# Editing a nanobody against the flagellar secretion chaperone FliS

The target is the flagellar secretion chaperone FliS from Burkholderiales.

Target sequence: MYGNTSPFASHGQRASTMYNRVGVETDVLQASPHRLVTLLLDGAFDAMTQGIGAIRAGNTEIKNRSLSRAVRILDEGLKAALDLEAGALANDLNDLYAYMCMRLTYANLHADAAAVEECTRLLQPIREAWAGIAPAITEQRAAA

Starting nanobody, numbered sequentially along its chain: EVQLVESGGGLVQAGGSLRLSCVASGITVGKVTMAWYRQPPGNERDWVATILKRLTFYADSVKGRFTVSRDNAKNTLYLQMNSLEPEDTATYYCWDSKNMIWGQGTLVTVSS

Folding the sequences together gives this model.
């Protein structure tokens, strides 16, 4: 469980800059900070999934683009958006994202689908936990 | 020099258990992200489990049956494998993320 703060407690300006830097669509400038992180998590999963498919199909061009995009989202998006003063969870996520970047770079070099699959499973619990926060927000709005 | 030595493999009947060991030298197991991979005969290498600090992660096919752990006093990474199935038959490798090296592997054969 998170402590009292979100590991992505940065305000919308920093999140929007992060989106532009990693090339994710930014026409959602009014999106909540929660939604911006959701888009990054989804983008990373999509890129890794494309990378696995490309490796297995022997498509080097798509492999390079997909895995490079995954690394960019993790490093310049998710990792860069962390507030390391928010607590132990933010620091654990920082280390996790750094590890994933290294693994995906390795997977790209060696066409190693298993390393990419590892990374999808490392990210899955983070994505699930983030989605769980959204139901609480939705219930608050409905109860009004 | 960094070395990883896997052991504990063998022949076991379905439903049985084995514990694999990976004894490390040249690194401190507790301070390095480590993983278990396996390569079934004639197939691609599959990811099994990763331990990063206090966090553990598992492939869907082994979740609930396998547990990765370490013993810092022995500088050893473990993989406890319960409820083994024939599809778990593979050579199991430990992997060290710091030096990007593999051990020699230990063969696990699960019979019907």
């Amino acid at each position: 469980m998170y402590g009292n703060t979100s590991p992505f407690a940065s305000h919308g300006q920093r999140a929007s800059t992060m989106y532009n830097r990693v090339g994710v669509e930014t026409d959602v400038l009014q999106a909540s900070p929660h939604r911006l992180v959701t888009l990054l998590l989804d983008g990373a999963f999509d890129a890794m999934t494309q990378g696995i498919g490309a490796i297995r199909a022997g498509n080097t061009e798509i492999k390079n683009r997909s895995l490079s995009r995954a690394v960019r989202i993790l490093d310049e998006g998710l990792k860069a958006a962390l507030d390391l003063e928010a607590g132990a969870l933010a620091n654990d996520l920082n280390d996790l994202y750094a590890y994933m970047c290294m693994r995906l770079t390795y997977a790209n070099l060696h066409a190693d689908a298993a390393a990419v699959e590892e990374c999808t499973r490392l990210l899955q619990p983070i994505r699930e936990a983030w989605a769980g926060i959204a139901p609480a927000i939705t219930e608050q709005r409905a109860a009004a | 020099e960094v070395q990883l030595v896997e052991s504990g493999g063998g022949l076991v009947q379905a439903g049985g258990s084995l514990r694999l060991s990976c004894v490390a030298s040249g690194i401190t197991v507790g301070k390095v992200t480590m993983a278990w991979y396996r390569q079934p005969p004639g197939n691609e290498r599959d990811w099994v489990a990763t331990i990063l600090k206090r966090l553990t992660f598992y492939a869907d096919s082994v979740k609930g049956r396998f547990t990765v752990s370490r013993d810092n006093a022995k500088n050893t990474l473990y993989l406890q494998m319960n409820s083994l199935e024939p599809e778990d038959t593979a050579t199991y490798y430990c992997w060290d993320s710091k030096n990007m090296i593999w051990g020699q592997g230990t063969l696990v054969t699960v019979s019907s």

All structures and outcomes here are computed, and experiments might show otherwise.

## T33V + F57Y

In the starting binder, Thr33 rests against the target's Tyr99, and Phe57 covers the target's Leu96, Leu122 and Pro125. With valine and tyrosine in their places, predicted affinity falls. Val33 still meets Tyr99, while Tyr57 loses Leu96. A hydroxyl may suit this nonpolar patch poorly, though either edit could be responsible.

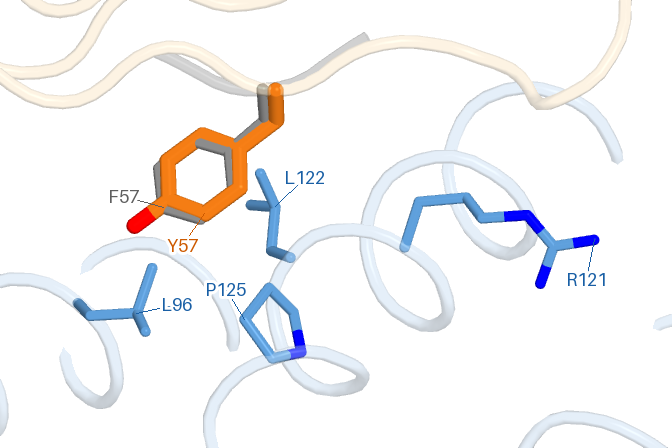
F57Y beside target Leu96, Arg121, Leu122 and Pro125, with the old side chain gray, the new one orange and target residues blue. Each close-up shows one of several predicted models, with close polar atoms joined by dashes; the text follows the consensus of the predictions, so the two can differ.

## A35K + L52Y

Binder Ala35 grazes target Glu118, and Leu52 lies against target Asp95, Leu96 and Tyr99. Predicted binding is far weaker with lysine and tyrosine there. No reliable pose emerges, so crowding by the larger side chains is only a conjecture.

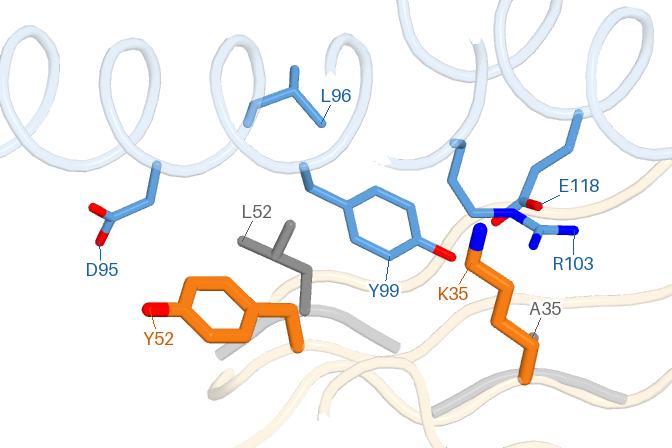
A35K + L52Y overlaid on the earlier pose, with target Asp95, Leu96, Tyr99, Arg103 and Glu118.

## L52E + W95F

This mutant makes the same leucine acidic and shrinks binder Trp95, which touches target Tyr99 and Arg103. It scores far below the starting design and cannot be placed with confidence. Glutamate might be repelled by target Asp95, and phenylalanine offers less surface than tryptophan.

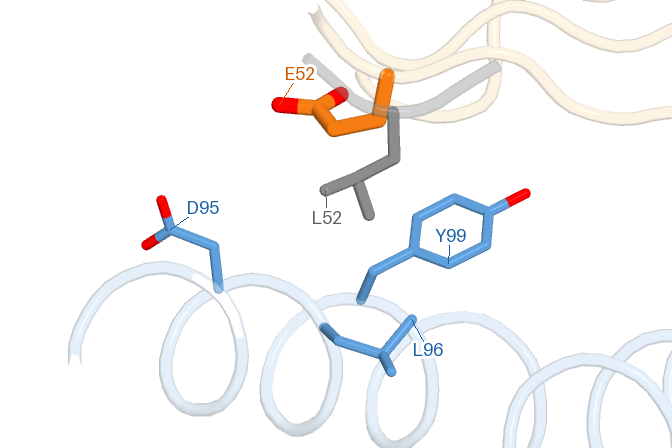
L52E overlaid on the earlier pose, with target Asp95, Leu96 and Tyr99.

## T33V + K98R

Binder Thr33, on target Tyr99, again becomes valine, while Lys98, which has no lasting target contact, becomes arginine. Predicted affinity falls. Val33 keeps Tyr99 and Arg98 finds no partner, so the contacts do not explain the drop, although suspicion now rests on the recurring valine.

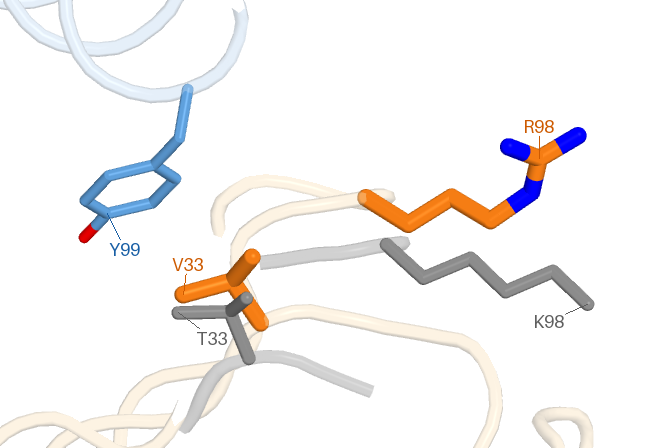
T33V + K98R with target Tyr99.

## T50R + F57L

Binder Thr50 hydrogen-bonds to target Glu118 and touches Tyr99 and Leu122, next to the nonpolar patch under Phe57. Substituting arginine and leucine makes predicted binding much weaker. The pose is uncertain, but arginine is plausibly too long for the threonine's niche.

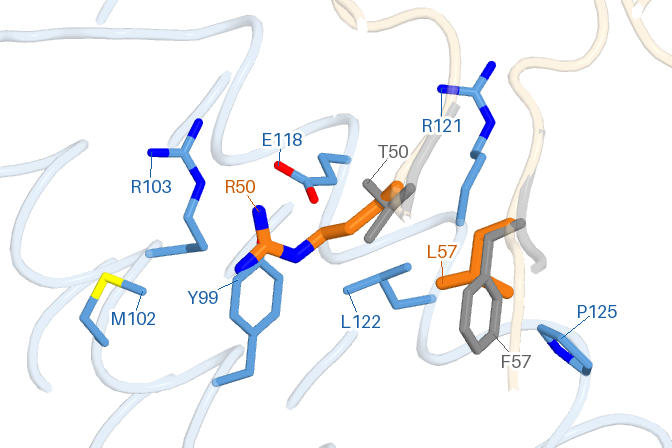
T50R + F57L overlaid on the earlier pose, with target residues including Tyr99, Glu118, Leu122 and Pro125.

## G30S + V32I

Neither Gly30 nor Val32, both in the binder's CDR1, makes steady contact with FliS. The mutant scores above the starting design and becomes the running best. Ser30 and Ile32 also stay off the target, so any benefit is presumably indirect, perhaps through the shape of the loop.

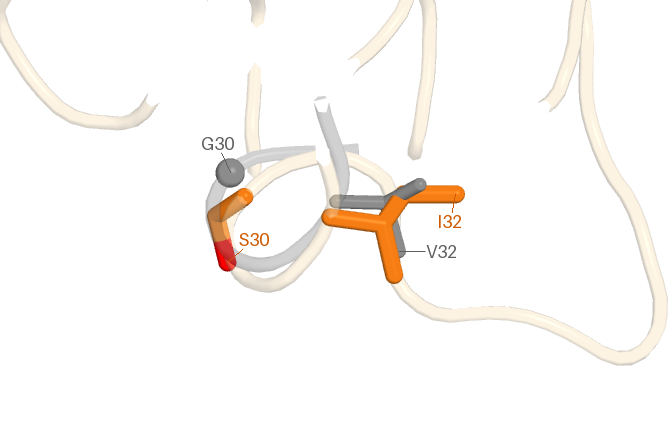
G30S + V32I, with no target residue near enough to draw.

## T33N + L52A

Binder Thr33 and Leu52 share target Tyr99, and the leucine also reaches Asp95 and Leu96. Predicted affinity falls sharply with asparagine and alanine. Asn33 stays on Tyr99, but Ala52 only brushes Leu96, and binder Met100 loses target Met102. Lost hydrophobic packing is the likely cost.

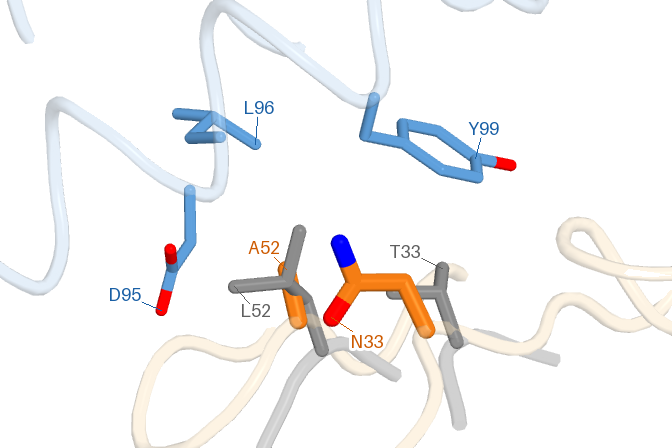
T33N + L52A with target Asp95, Leu96 and Tyr99.

## K53Y + L55H

In the binder's CDR2, Lys53 forms a salt bridge with target Asp95, and Leu55 skims target Asp92. With tyrosine and histidine, the mutant scores far below the running best. It has no dependable pose, but removing a positive charge from beside two aspartates may be to blame.

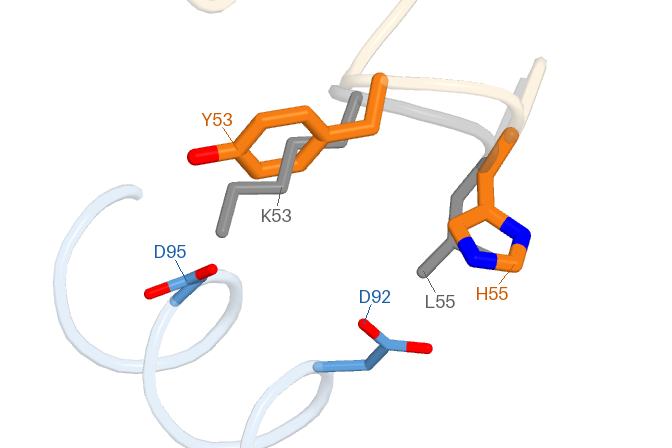
K53Y + L55H overlaid on the earlier pose, with target Asp92 and Asp95.

## L55M + F57Y

Here binder Leu55, at the edge of target Asp92, becomes methionine, and Phe57, on target Leu96, Leu122 and Pro125, becomes tyrosine. Predicted binding is weaker. Yet Tyr57 keeps those partners, Met55 settles against Asp92, binder Tyr37 adds packing with target Arg103, and binder Glu44 forms a salt bridge with target Arg56. The contacts do not explain the result, though the hydroxyl of Tyr57 is again a suspect.

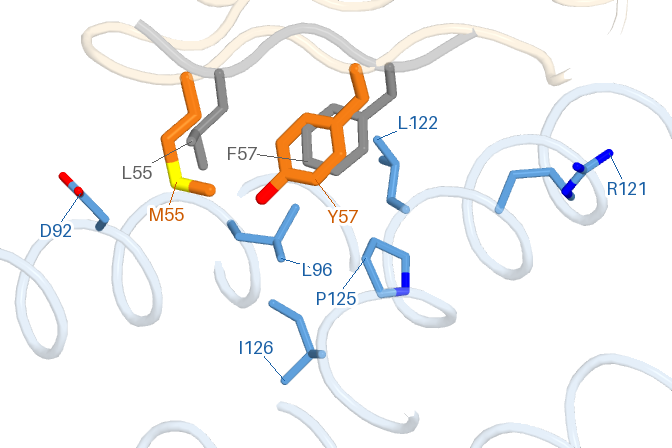
L55M + F57Y with target residues including Asp92, Leu96, Leu122 and Pro125.

## T33I + W95Y

In the running best, Thr33 touches target Tyr99, and Trp95 lies against target Arg103 and Tyr106. Predicted affinity falls steeply with isoleucine and tyrosine, and the placement becomes unreliable. Added bulk at position 33, a smaller ring at 95, or both may spoil the fit.

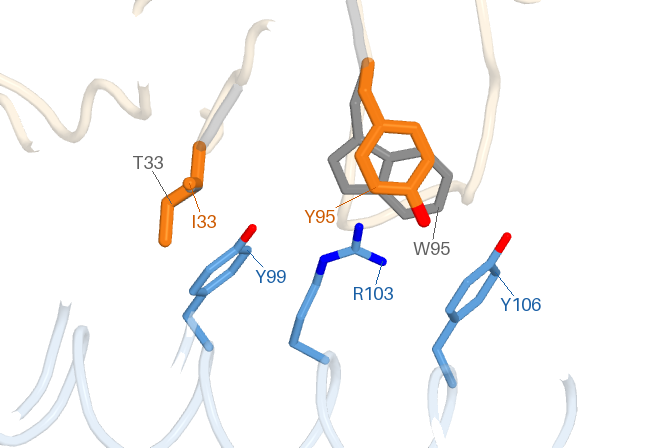
T33I + W95Y overlaid on the earlier pose, with target Tyr99, Arg103 and Tyr106.

## T33S + K98E

Binder Thr33 loses a methyl group beside target Tyr99, and Lys98, without a steady partner, reverses its charge. Predicted binding is stronger, and both edits are carried forward. Ser33 keeps Tyr99, while Glu98 remains unengaged. Binder Trp47, Arg54 and Met100 gain packing with target Leu122, Asp92 and Tyr106, respectively, although binder Leu52 leaves target Asp95 and binder Asp60 loses its salt bridge to target Arg121. The smaller serine may let the surfaces settle differently.

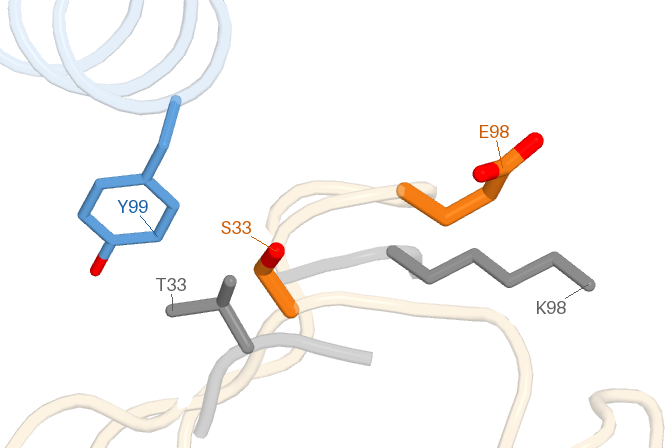
T33S + K98E with target Tyr99.

## S33N + L52F

Both edits enlarge binder residues that touch target Tyr99, with Leu52 also meeting target Leu96. The mutant scores far below the running best. No trustworthy pose results, and the two larger groups may compete for room around the tyrosine.

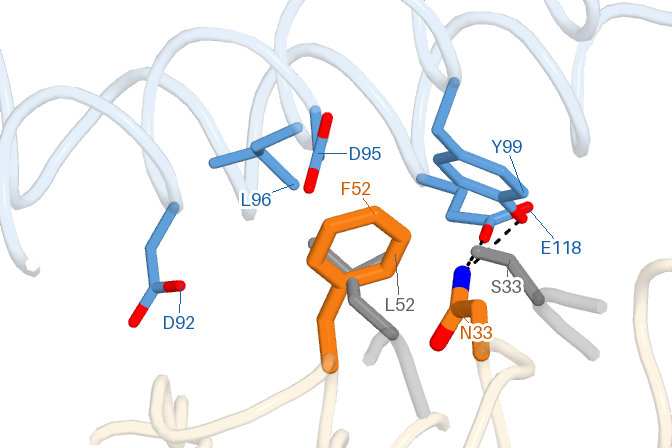
S33N + L52F with target Asp92, Asp95, Leu96, Tyr99 and Glu118.

## I32V + S33T

Binder Ile32, clear of the target, and Ser33, on target Tyr99, revert to their starting identities. Predicted affinity falls. Thr33 keeps Tyr99, and the earlier contacts of binder Leu52 and Asp60 return, but binder Tyr37, Trp47 and Arg54 lose packing with target Glu118, Leu122 and Asp92, respectively. This near reversal suggests that position 33 influences how the binder sits.

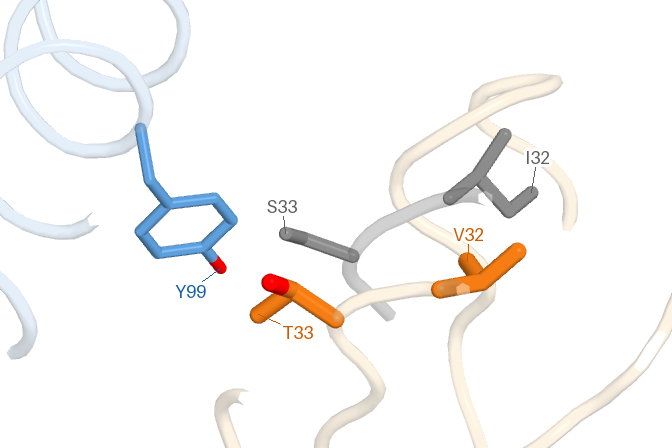
I32V + S33T with target Tyr99.

## T50V + L55M

Valine removes the hydroxyl with which binder Thr50 can bond to target Glu118, and methionine replaces Leu55, now resting on target Asp92. Predicted binding is far weaker, with no convincing pose. Because valine nearly matches threonine in shape, the missing hydrogen bond is the likelier cause, although it is not tested alone.

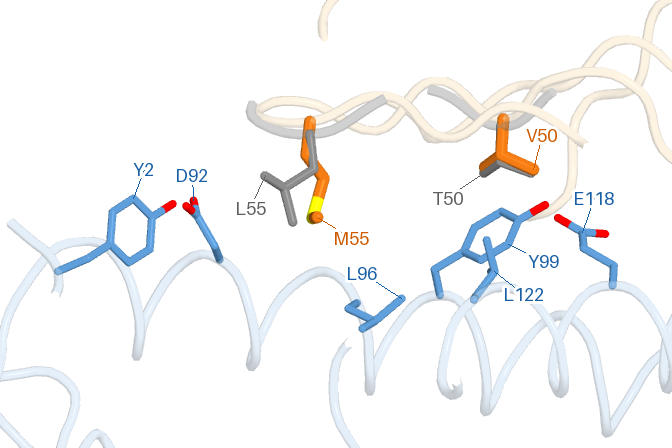
T50V + L55M overlaid on the earlier pose, with target residues including Asp92, Tyr99, Glu118 and Leu122.

## S30G + E98K

Binder Ser30 and Glu98, neither in steady contact with the target, revert to glycine and lysine. Predicted affinity is essentially unchanged, and the running best stays as it is. The restored residues find no partners either. This points to Ile32 and Ser33 as the sources of the earlier gains, unless the two reversions cancel.

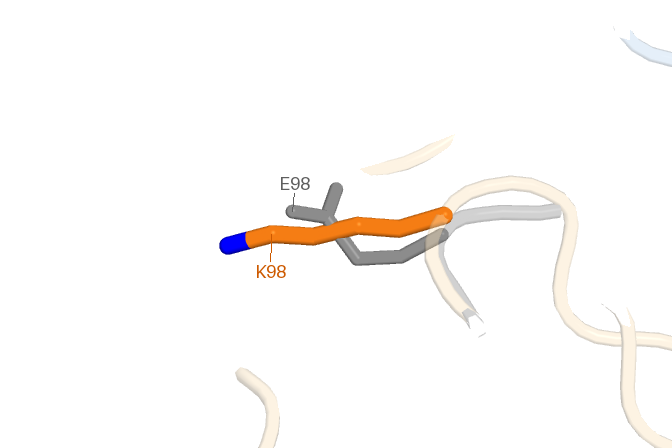
E98K, with no target residue near enough to draw.

## T50I + F57V

Isoleucine replaces binder Thr50, the partner of target Glu118, and valine replaces Phe57 over target Leu96, Leu122 and Pro125. The mutant scores far below the running best. The pose shifts, leaving Ile50 just grazing Leu122 and Val57 without steady contact, while binder Ser33 loses target Tyr99 and Arg54 loses target Asp92. Giving up both hydroxyl and ring probably unseats the binder.

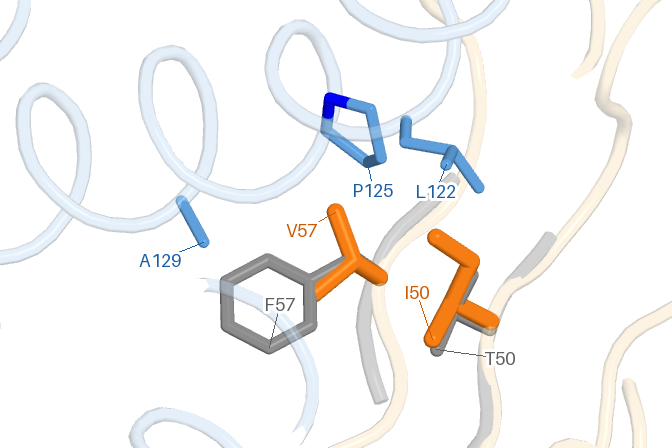
T50I + F57V with the old binder overlaid on the new pose, beside target Leu122, Pro125 and Ala129.

## V29I + S97N

Binder Val29 has no lasting target contact, while Ser97 in CDR3 leans on target Tyr99. With isoleucine and asparagine, predicted affinity rises, and this mutant becomes the running best. Ile29 stays off the target, whereas Asn97 keeps the packing and adds a hydrogen bond to the backbone of Tyr99. That bond plausibly helps, though Ile29 may contribute indirectly.

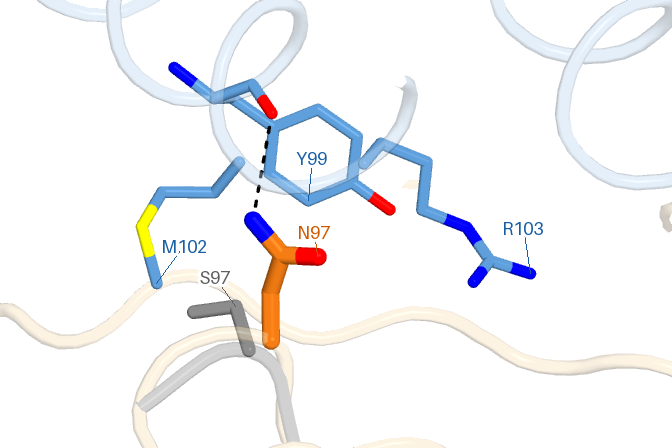
S97N with target Tyr99, Met102 and Arg103.

## L52F + L55K

Binder Leu52 now touches target Asp95, Leu96 and Tyr99, and Leu55 rests on target Asp92. Predicted binding is much weaker with phenylalanine and lysine. Phe52 keeps the leucine's partners, but Lys55 leaves Asp92, which pairs with binder Lys53. Binder Tyr37 trades packing with target Arg103 and Glu118 for Ala114, binder Trp47 loses target Leu122, and binder Asp46 approaches the like-charged target Glu117. The larger ring may be nudging the binder out of position.

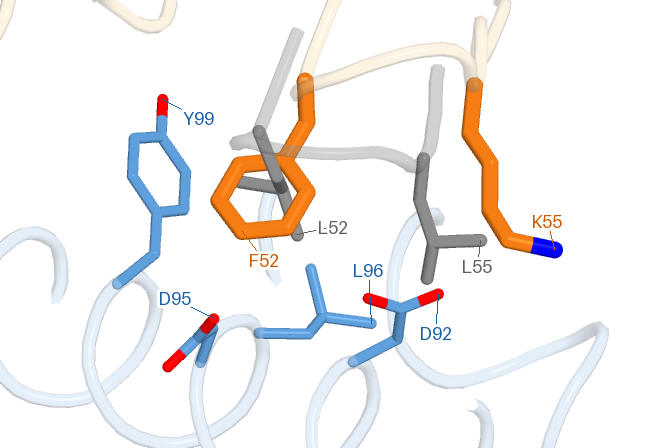
L52F + L55K with target Asp92, Asp95, Leu96 and Tyr99.

## V29I + G30S + V32I + T33S + S97N + K98E

The best design overall carries these edits, scores far above the start and has a confidently predicted interface.

Final sequence: EVQLVESGGGLVQAGGSLRLSCVASGITISKISMAWYRQPPGNERDWVATILKRLTFYADSVKGRFTVSRDNAKNTLYLQMNSLEPEDTATYYCWDNENMIWGQGTLVTVSS

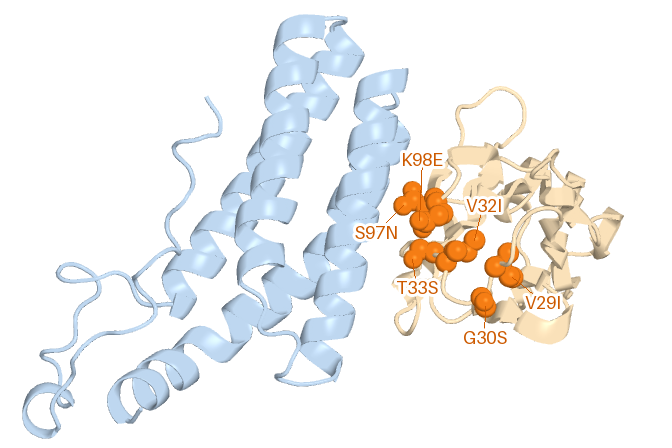
The final complex, with the target pale blue, the binder pale orange and side chains that differ from the start as orange spheres.

## What FliS wants from a binder

Around target Tyr99, the predictions favor a close fit of modest binder side chains: serine at 33, leucine at 52 and asparagine at 97, whose amide reaches the target backbone. They also favor hydroxyls at binder Thr50 and Tyr37 for target Glu118, and positive charges at binder Lys53 and Arg54 for target Asp95 and Asp92.

Large hydrophobic side chains complete the modelled interface. Binder Phe57 covers target Leu96 and Leu122, and binder Trp95 covers target Arg103 and Tyr106. Binder Trp47, Met100 and Trp102 add contacts but, like Tyr37 and Arg54, are never edited. Away from the target, isoleucine appears helpful at binder position 32.

Since the edits come in pairs, individual preferences remain inferences. With that caution, the predictions favor avoiding binder residues larger than serine at 33, any tested replacement of Thr50 or Leu52, loss of charge at 53, tyrosine or smaller aliphatic groups at 57, and smaller rings at 95.